Side-chain variants of a minibinder against a DinB-like protein

The target is a DinB-like domain-containing protein from the FCB group.

Target sequence: MQSGTSSERSGLAKRFGEVEREVADFFSSLRDDEFVHRVNDAWTPAEHLHHLNIGVSAVAKALGYPKLLPRVLFGRARGPSRTFEAVRDTYRGLLAGGGGATGAYVPPRDDPAAAQVPAHREALLARWGRVNARLVAAAESWTDAHLDRIRLPHPILGKLTVREMLFFTLYHNTHHVAAAKRRLDRFRSET

Starting binder sequence: MFNFTKKQQEQYDLILKRAKSVMEEAHEEEVERFAKDKGRKPSKKEKKDIKKSQKKILKRYFPGMGDWLGTVIASSGGTDLTSDR

Predicted starting complex, target first:
Amino acid sequence: MQSGTSSERSGLAKRFGEVEREVADFFSSLRDDEFVHRVNDAWTPAEHLHHLNIGVSAVAKALGYPKLLPRVLFGRARGPSRTFEAVRDTYRGLLAGGGGATGAYVPPRDDPAAAQVPAHREALLARWGRVNARLVAAAESWTDAHLDRIRLPHPILGKLTVREMLFFTLYHNTHHVAAAKRRLDRFRSET
Amino acid sequence: MFNFTKKQQEQYDLILKRAKSVMEEAHEEEVERFAKDKGRKPSKKEKKDIKKSQKKILKRYFPGMGDWLGTVIASSGGTDLTSDR
């Protein structure tokens, strides 16, 4: 398994930018009634975006800690970082087994009045820009050696190298857009 | 804030204790670095200033780390985060 290089780190920053735009474009494109529409007890698109903000913010904060802390607390990786695909597939397998967001990662229930929806969406999207900028800035201080050697805890995946945590975050962002799209497509086809 | 099982509480407490120990070692290293730079031991006031600076760093990172760590442990479903593995 290849360790990251400086070009691979640069490729990660580019990929985060692309996914940030993809997420923002999707949630911006919805009608106001679509943005807050709830099917049964499923999350609304607004709640998906809020959840993504929580997740990216947590990773950005963790990357901002002095590197000695996670190195001592969670140990050094024993082998190379897993690939993006391996991290994705492990997460998918754990979700199929009943895993999912719990605790502080569950967005608060969010049923804004119709008149408040435009401002609410603007606030969530503004936060999305801020948490992604913070994540990218924090990651810039991490060499490829640091990314592959230092580990952080993940609530579902256990201890991940920091590179693996970044791969998870990329996939997770697109995963939730896909989930929101499926609900939206159902809503549009039934109404 | 956290509704831990006994195992989760033990993990949380152990990891936070390790984090405090790391910060205490960092303090001792800063005192030694001061001594090498100045060619003398720090004064009583200088030791207090070093400790005050380290305490600010600990407060900044430790409470936020505690909340993040607590959330991860509460959400994990039994993963042992304290092992060297």

All structures and outcomes here are computed predictions, untested by experiment.

Round 1. The L69->G variant is predicted to bind less strongly than the starting design. Binder L69, in helix 2, only grazes target F74, yet with glycine there the binder cannot be placed reliably on the target. So small a contact hardly explains the loss; glycine's flexibility may destabilize the helix. Leucine stays.

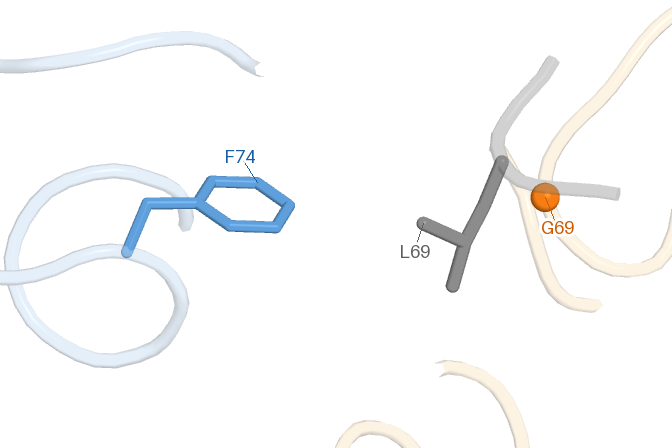
L69->G overlaid on the earlier pose near target F74, with the old side chain in gray, the new residue in orange and the target in blue. Dashes in these pictures mark polar contacts in a single prediction; the description keeps to bonds found in a majority of the models.

Round 2. With D80->Y and L81->Y in place, predicted binding falls. In the binder's C-terminal loop, D80 has no lasting partner, while L81 rests against target P153. The double mutant has no well-defined binding position and is set aside. Bulky rings may fit this loop poorly, but either mutation could be responsible.

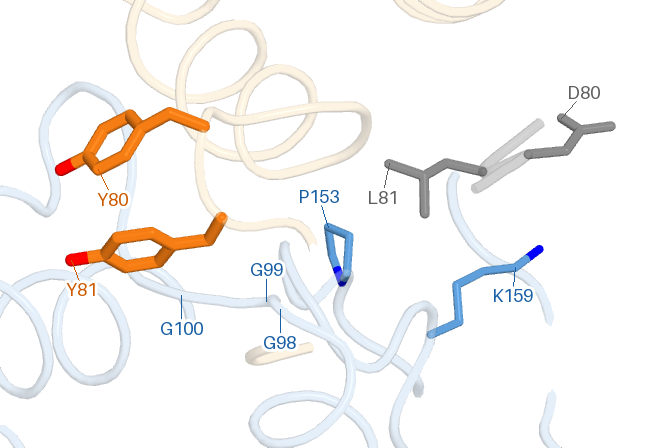
D80->Y and L81->Y overlaid on the earlier pose, with target G98 to G100, P153 and K159.

Round 3. In brief, the prediction for S75->A is far better. Binder S75, in helix 2, hydrogen-bonds to the backbone of target T102 and lies against target P155. Alanine bonds to T102 through its own backbone, keeps P155 and adds target Y105, suggesting that a methyl group suits these rings better than a hydroxyl. The binder also shifts: its E25 gains a salt bridge with target R71, while its W68 leaves target Y65. S75->A is carried forward.

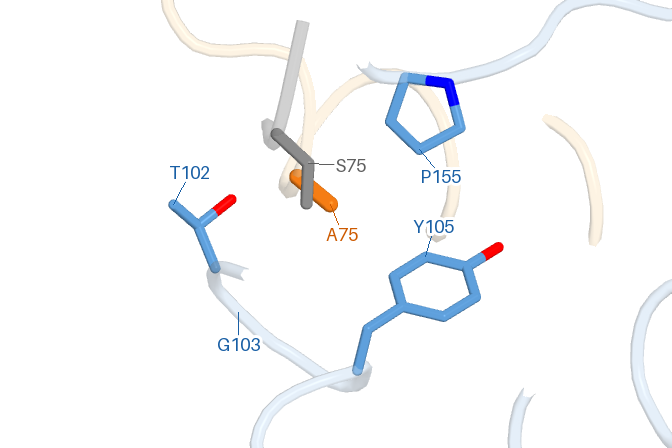
S75->A with target T102, G103, Y105 and P155.

Round 4. With M65->F and S76->T installed, the binder is expected to prove far inferior to the best design so far. Binder M65, in helix 2, nestles among target A62, Y65, L69, P70 and L73. Phenylalanine loses A62, P70 and the backbone hydrogen bond to Y65. In the binder's loop, threonine only skims target P155, where S76 sits snugly, and the whole binder moves. A rigid ring may follow this surface less well than flexible methionine, though the mutations are not tested separately. Neither is kept.

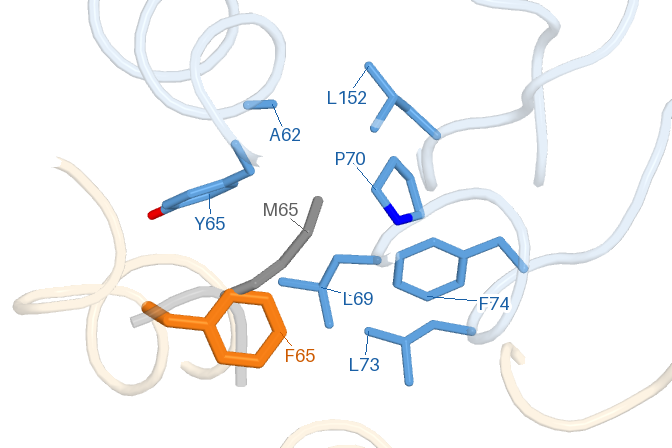
M65->F among target A62, Y65, L69, P70 and L73.

Round 5. When D84->R is applied, modelled binding weakens sharply. Binder loop residue D84 forms a salt bridge with target R151, and both leans on and makes a backbone hydrogen bond to target R78. Arginine offers only a backbone hydrogen bond to R151, and the binder repositions, breaking the bridge from its E25 to target R71. The likely cause is a positive charge placed beside the target's arginines. Aspartate stays.

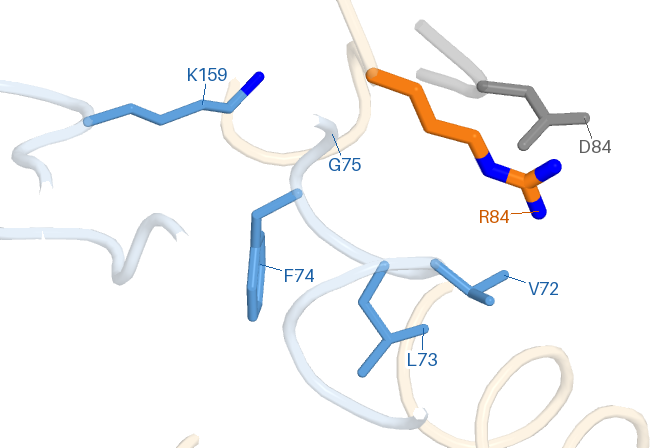
D84->R, with the earlier binder overlaid on the new pose, and target V72 to G75 and K159.

Round 6. Against the target, the variant with L69->E and D84->S is predicted to perform far worse than the best design so far. Before mutation, binder L69 contacts target F74 and binder D84 pairs with target R151; afterward, no dependable arrangement emerges. A charge beside an aromatic ring and the removal of a salt-bridging carboxylate are both plausible costs. Both mutations are dropped.

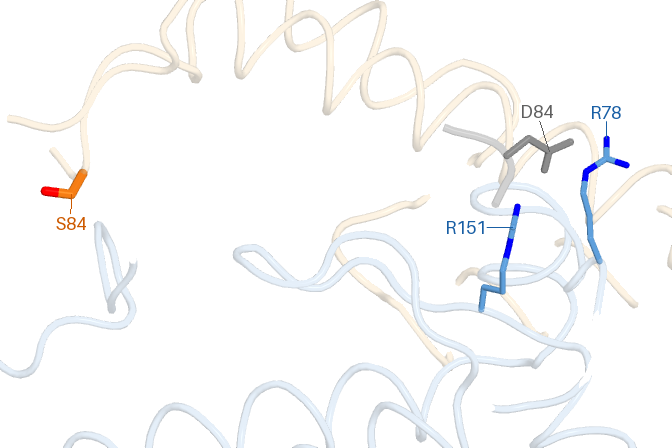
D84->S overlaid on the earlier pose, with target R78 and R151.

Round 7. The variant with L58->Y and T79->D is expected to bind much less strongly. Binder L58, in helix 2, fits against target L68, L69 and V72, while binder loop residue T79 hydrogen-bonds to the backbone of target P155 and I156. The mutant's placement is uncertain. Tyrosine may crowd the nonpolar patch, or aspartate may fail to replace threonine as a hydrogen-bond donor. Neither is retained.

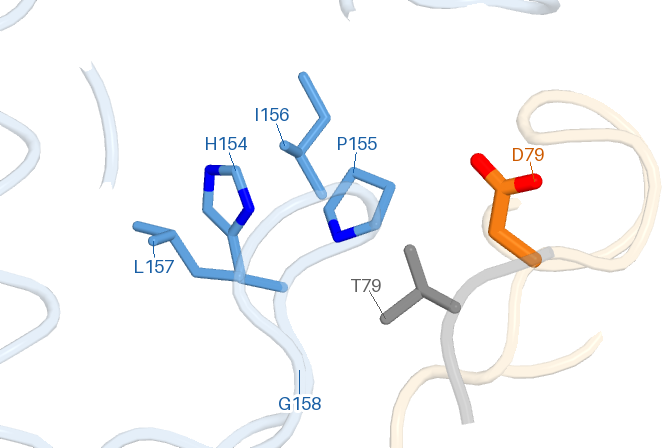
T79->D overlaid on the earlier pose, beside target H154 to G158.

Round 8. With R85->N in place, computed binding stays about level. The binder's terminal R85 forms a salt bridge with target E164 and hydrogen bonds with target R151 and K159, but also lies near the like charge of target R82. Asparagine merely brushes target R78 and R151. Lost attraction and relieved repulsion may cancel, or a mobile chain end may contribute little. Arginine remains.

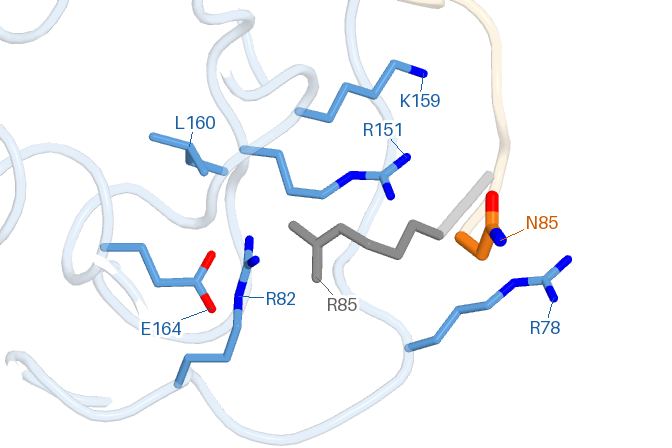
R85->N with target R78, R82, R151, K159 and E164.

Round 9. In short, the forecast for M65->I with S83->P is far worse. At binder position 65, isoleucine retains target Y65, L69 and L73 but, like phenylalanine, misses A62 and P70. In the binder's loop, proline trades the backbone hydrogen bond from S83 to target K159 for contact with target F74. Isoleucine's shorter reach or proline's constrained backbone could account for the decline. The pair is discarded.

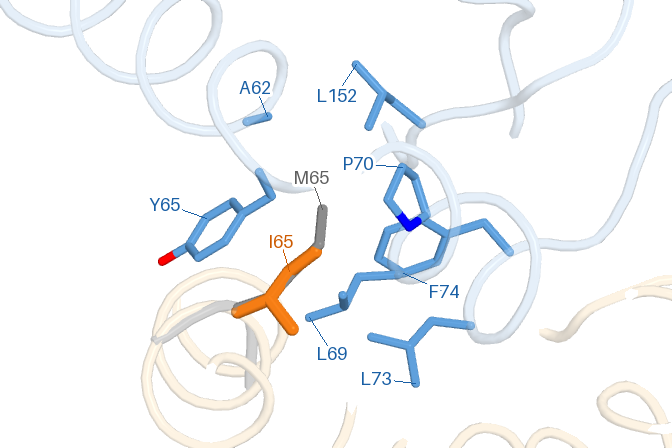
M65->I among target A62, Y65, L69, P70 and L73.

Round 10. With A19->Y and Q54->F installed, the design is expected to be a much poorer binder. Binder position 19, in helix 1, switches from target V72 to L73, while position 54, in helix 2, stays on target L68. The binder settles differently, its I15 losing target L73 and its I57 losing target L68. The large tyrosine may displace its neighbors, although phenylalanine could share the blame. Neither goes forward.

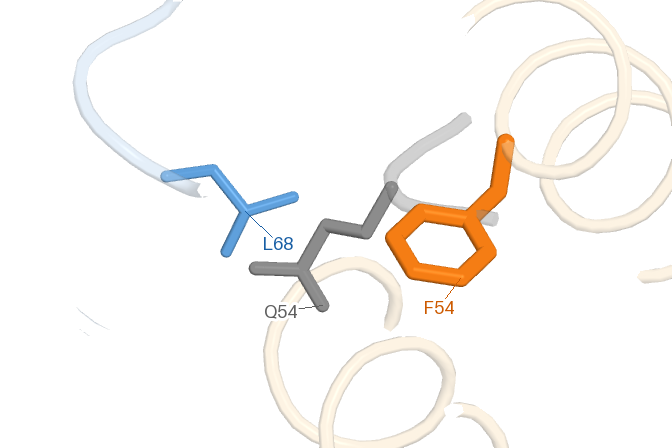
Q54->F beside target L68.

Round 11. When F62->M and G66->L are applied, predicted binding strengthens. Both lie in binder helix 2. F62 touches target L73, whereas methionine reaches target L69 as well; G66 has no stable partner, whereas leucine meets L73. Binder M65 also exchanges target P70 for F74. Fuller coverage of this hydrophobic helix may explain the gain, and replacing glycine may steady the binder's own helix. The mutations are carried forward together.

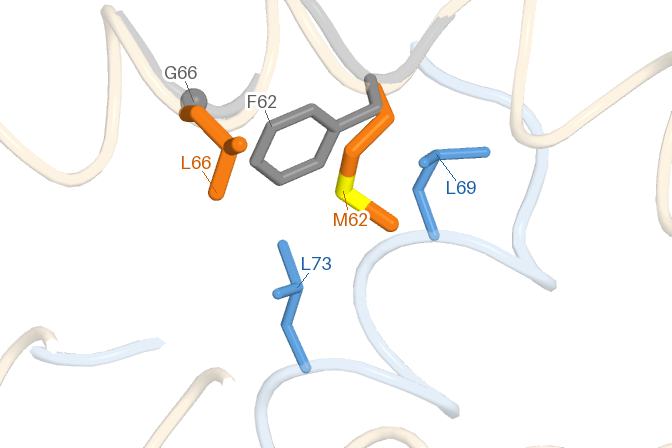
F62->M and G66->L with target L69 and L73.

Round 12. Against the target, the D80->E variant is predicted to perform on par with the best design so far. Binder loop residue D80 makes only glancing contact with target G158, and glutamate extends an equally faint touch to target K159. Keeping the same charge at the edge of the interface apparently changes little. Aspartate is retained.

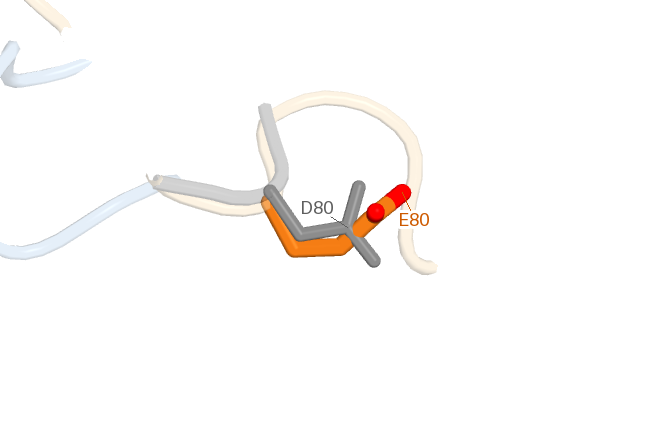
D80->E, with no target residue near enough to be drawn.

Round 13. The variant with Q54->F and S76->W is predicted to bind less strongly. Binder position 54 again keeps target L68, but tryptophan scarcely reaches target P155, against which serine rests. The binder's loop rearranges its contacts: G77 gains a backbone hydrogen bond with target P155, while T79 loses its bond to that residue. The loop may accommodate tryptophan poorly, though the effect of Q54->F cannot be separated. Both are left behind.

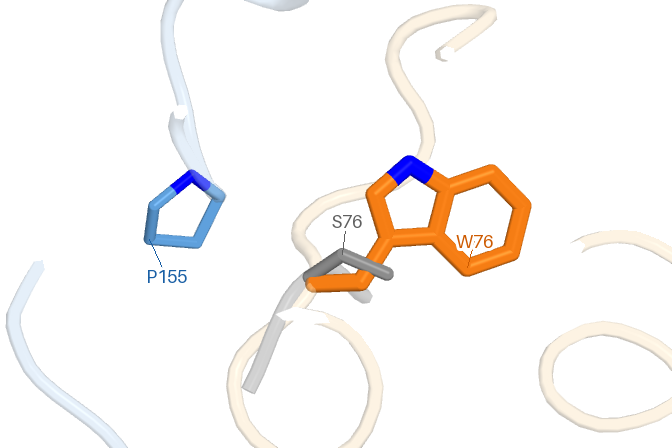
S76->W beside target P155.

Round 14. With V22->N and M23->F in place, modelled binding rises. In binder helix 1, V22 lies against target R71 and V72. Asparagine gives up R71 but keeps V72 and hydrogen-bonds to its backbone, while phenylalanine at binder position 23 contacts V72 as methionine does. Elsewhere, binder I15 gains target F74, binder M65 regains target P70, and binder S83 loses its bond to target K159. The amide may anchor helix 1, or the ring may improve packing. Both are carried forward.

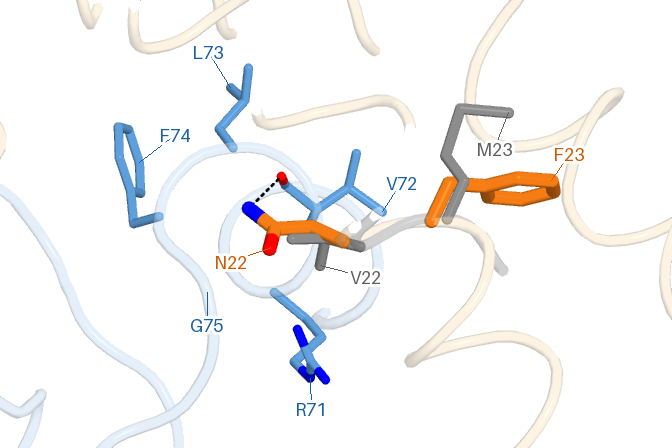
V22->N and M23->F with target R71 to G75.

Round 15. In a word, the prediction for L16->I with E25->P is neutral. Both sit in binder helix 1, where either residue at position 16 only grazes target L73. Proline removes the salt bridge from E25 to target R71; binder F23 and L58 lose target V72, while binder A19 gains target L73. The contacts do not explain why these losses, and a proline in a helix, are tolerated. Neither mutation is adopted.

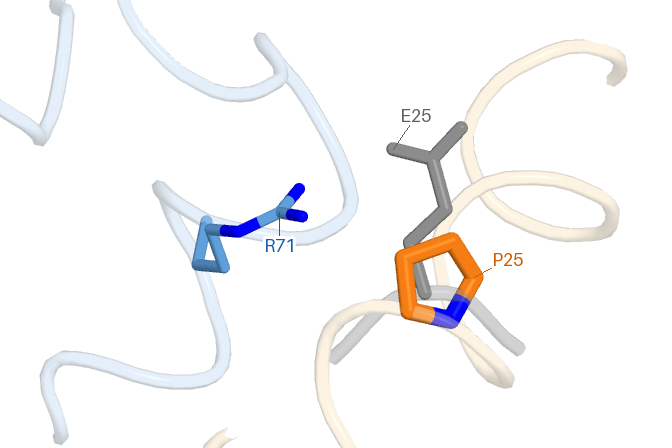
E25->P beside target R71.

The best design overall comes from round 14 and carries V22->N, M23->F, F62->M, G66->L and S75->A. It is predicted to bind far better than the starting design, and its interface is modelled with confidence.

Final binder sequence: MFNFTKKQQEQYDLILKRAKSNFEEAHEEEVERFAKDKGRKPSKKEKKDIKKSQKKILKRYMPGMLDWLGTVIAASGGTDLTSDR

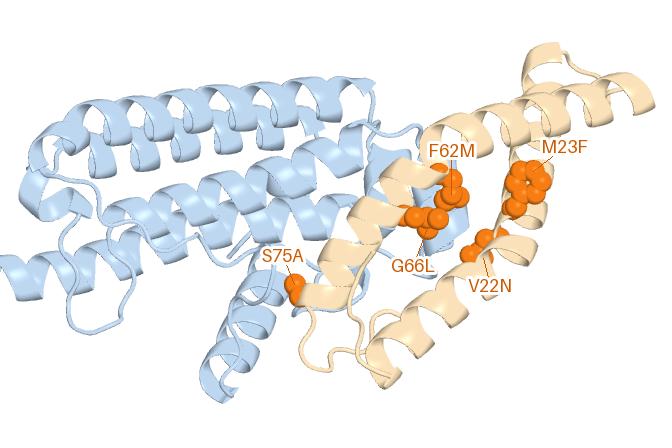
The final complex, with the target in pale blue, the binder in pale orange and the side chains that differ from the start as orange spheres.

The predictions favor a binder that covers the target's hydrophobic stretch from Y65 to F74 with well-fitted, largely nonpolar side chains. Binder helix 2 supplies most of them: L58, Y61, M62, M65, L66, W68 and L69. The binder's Y61 and W68 are never varied, so their importance is inferred from contacts alone. The clearest single gain comes from a small, nonpolar alanine at binder position 75, facing target Y105 and P155.

Around this core, the models favor an acid at binder position 84, beside target R78 and R151, and the binder's N22 and F23 as a pair against target V72. Binder T79 appears useful as a hydrogen-bond partner for the target backbone, while positions 16, 25, 80 and 85 tolerate the changes tried.

The predictions argue against glycine at binder position 69 and arginine at 84. On the less direct evidence of paired mutations, they also discourage replacing binder M65, placing a charge at 69 or 79 or proline at 83, and adding large aromatic rings at 19, 54, 58, 76, 80 or 81.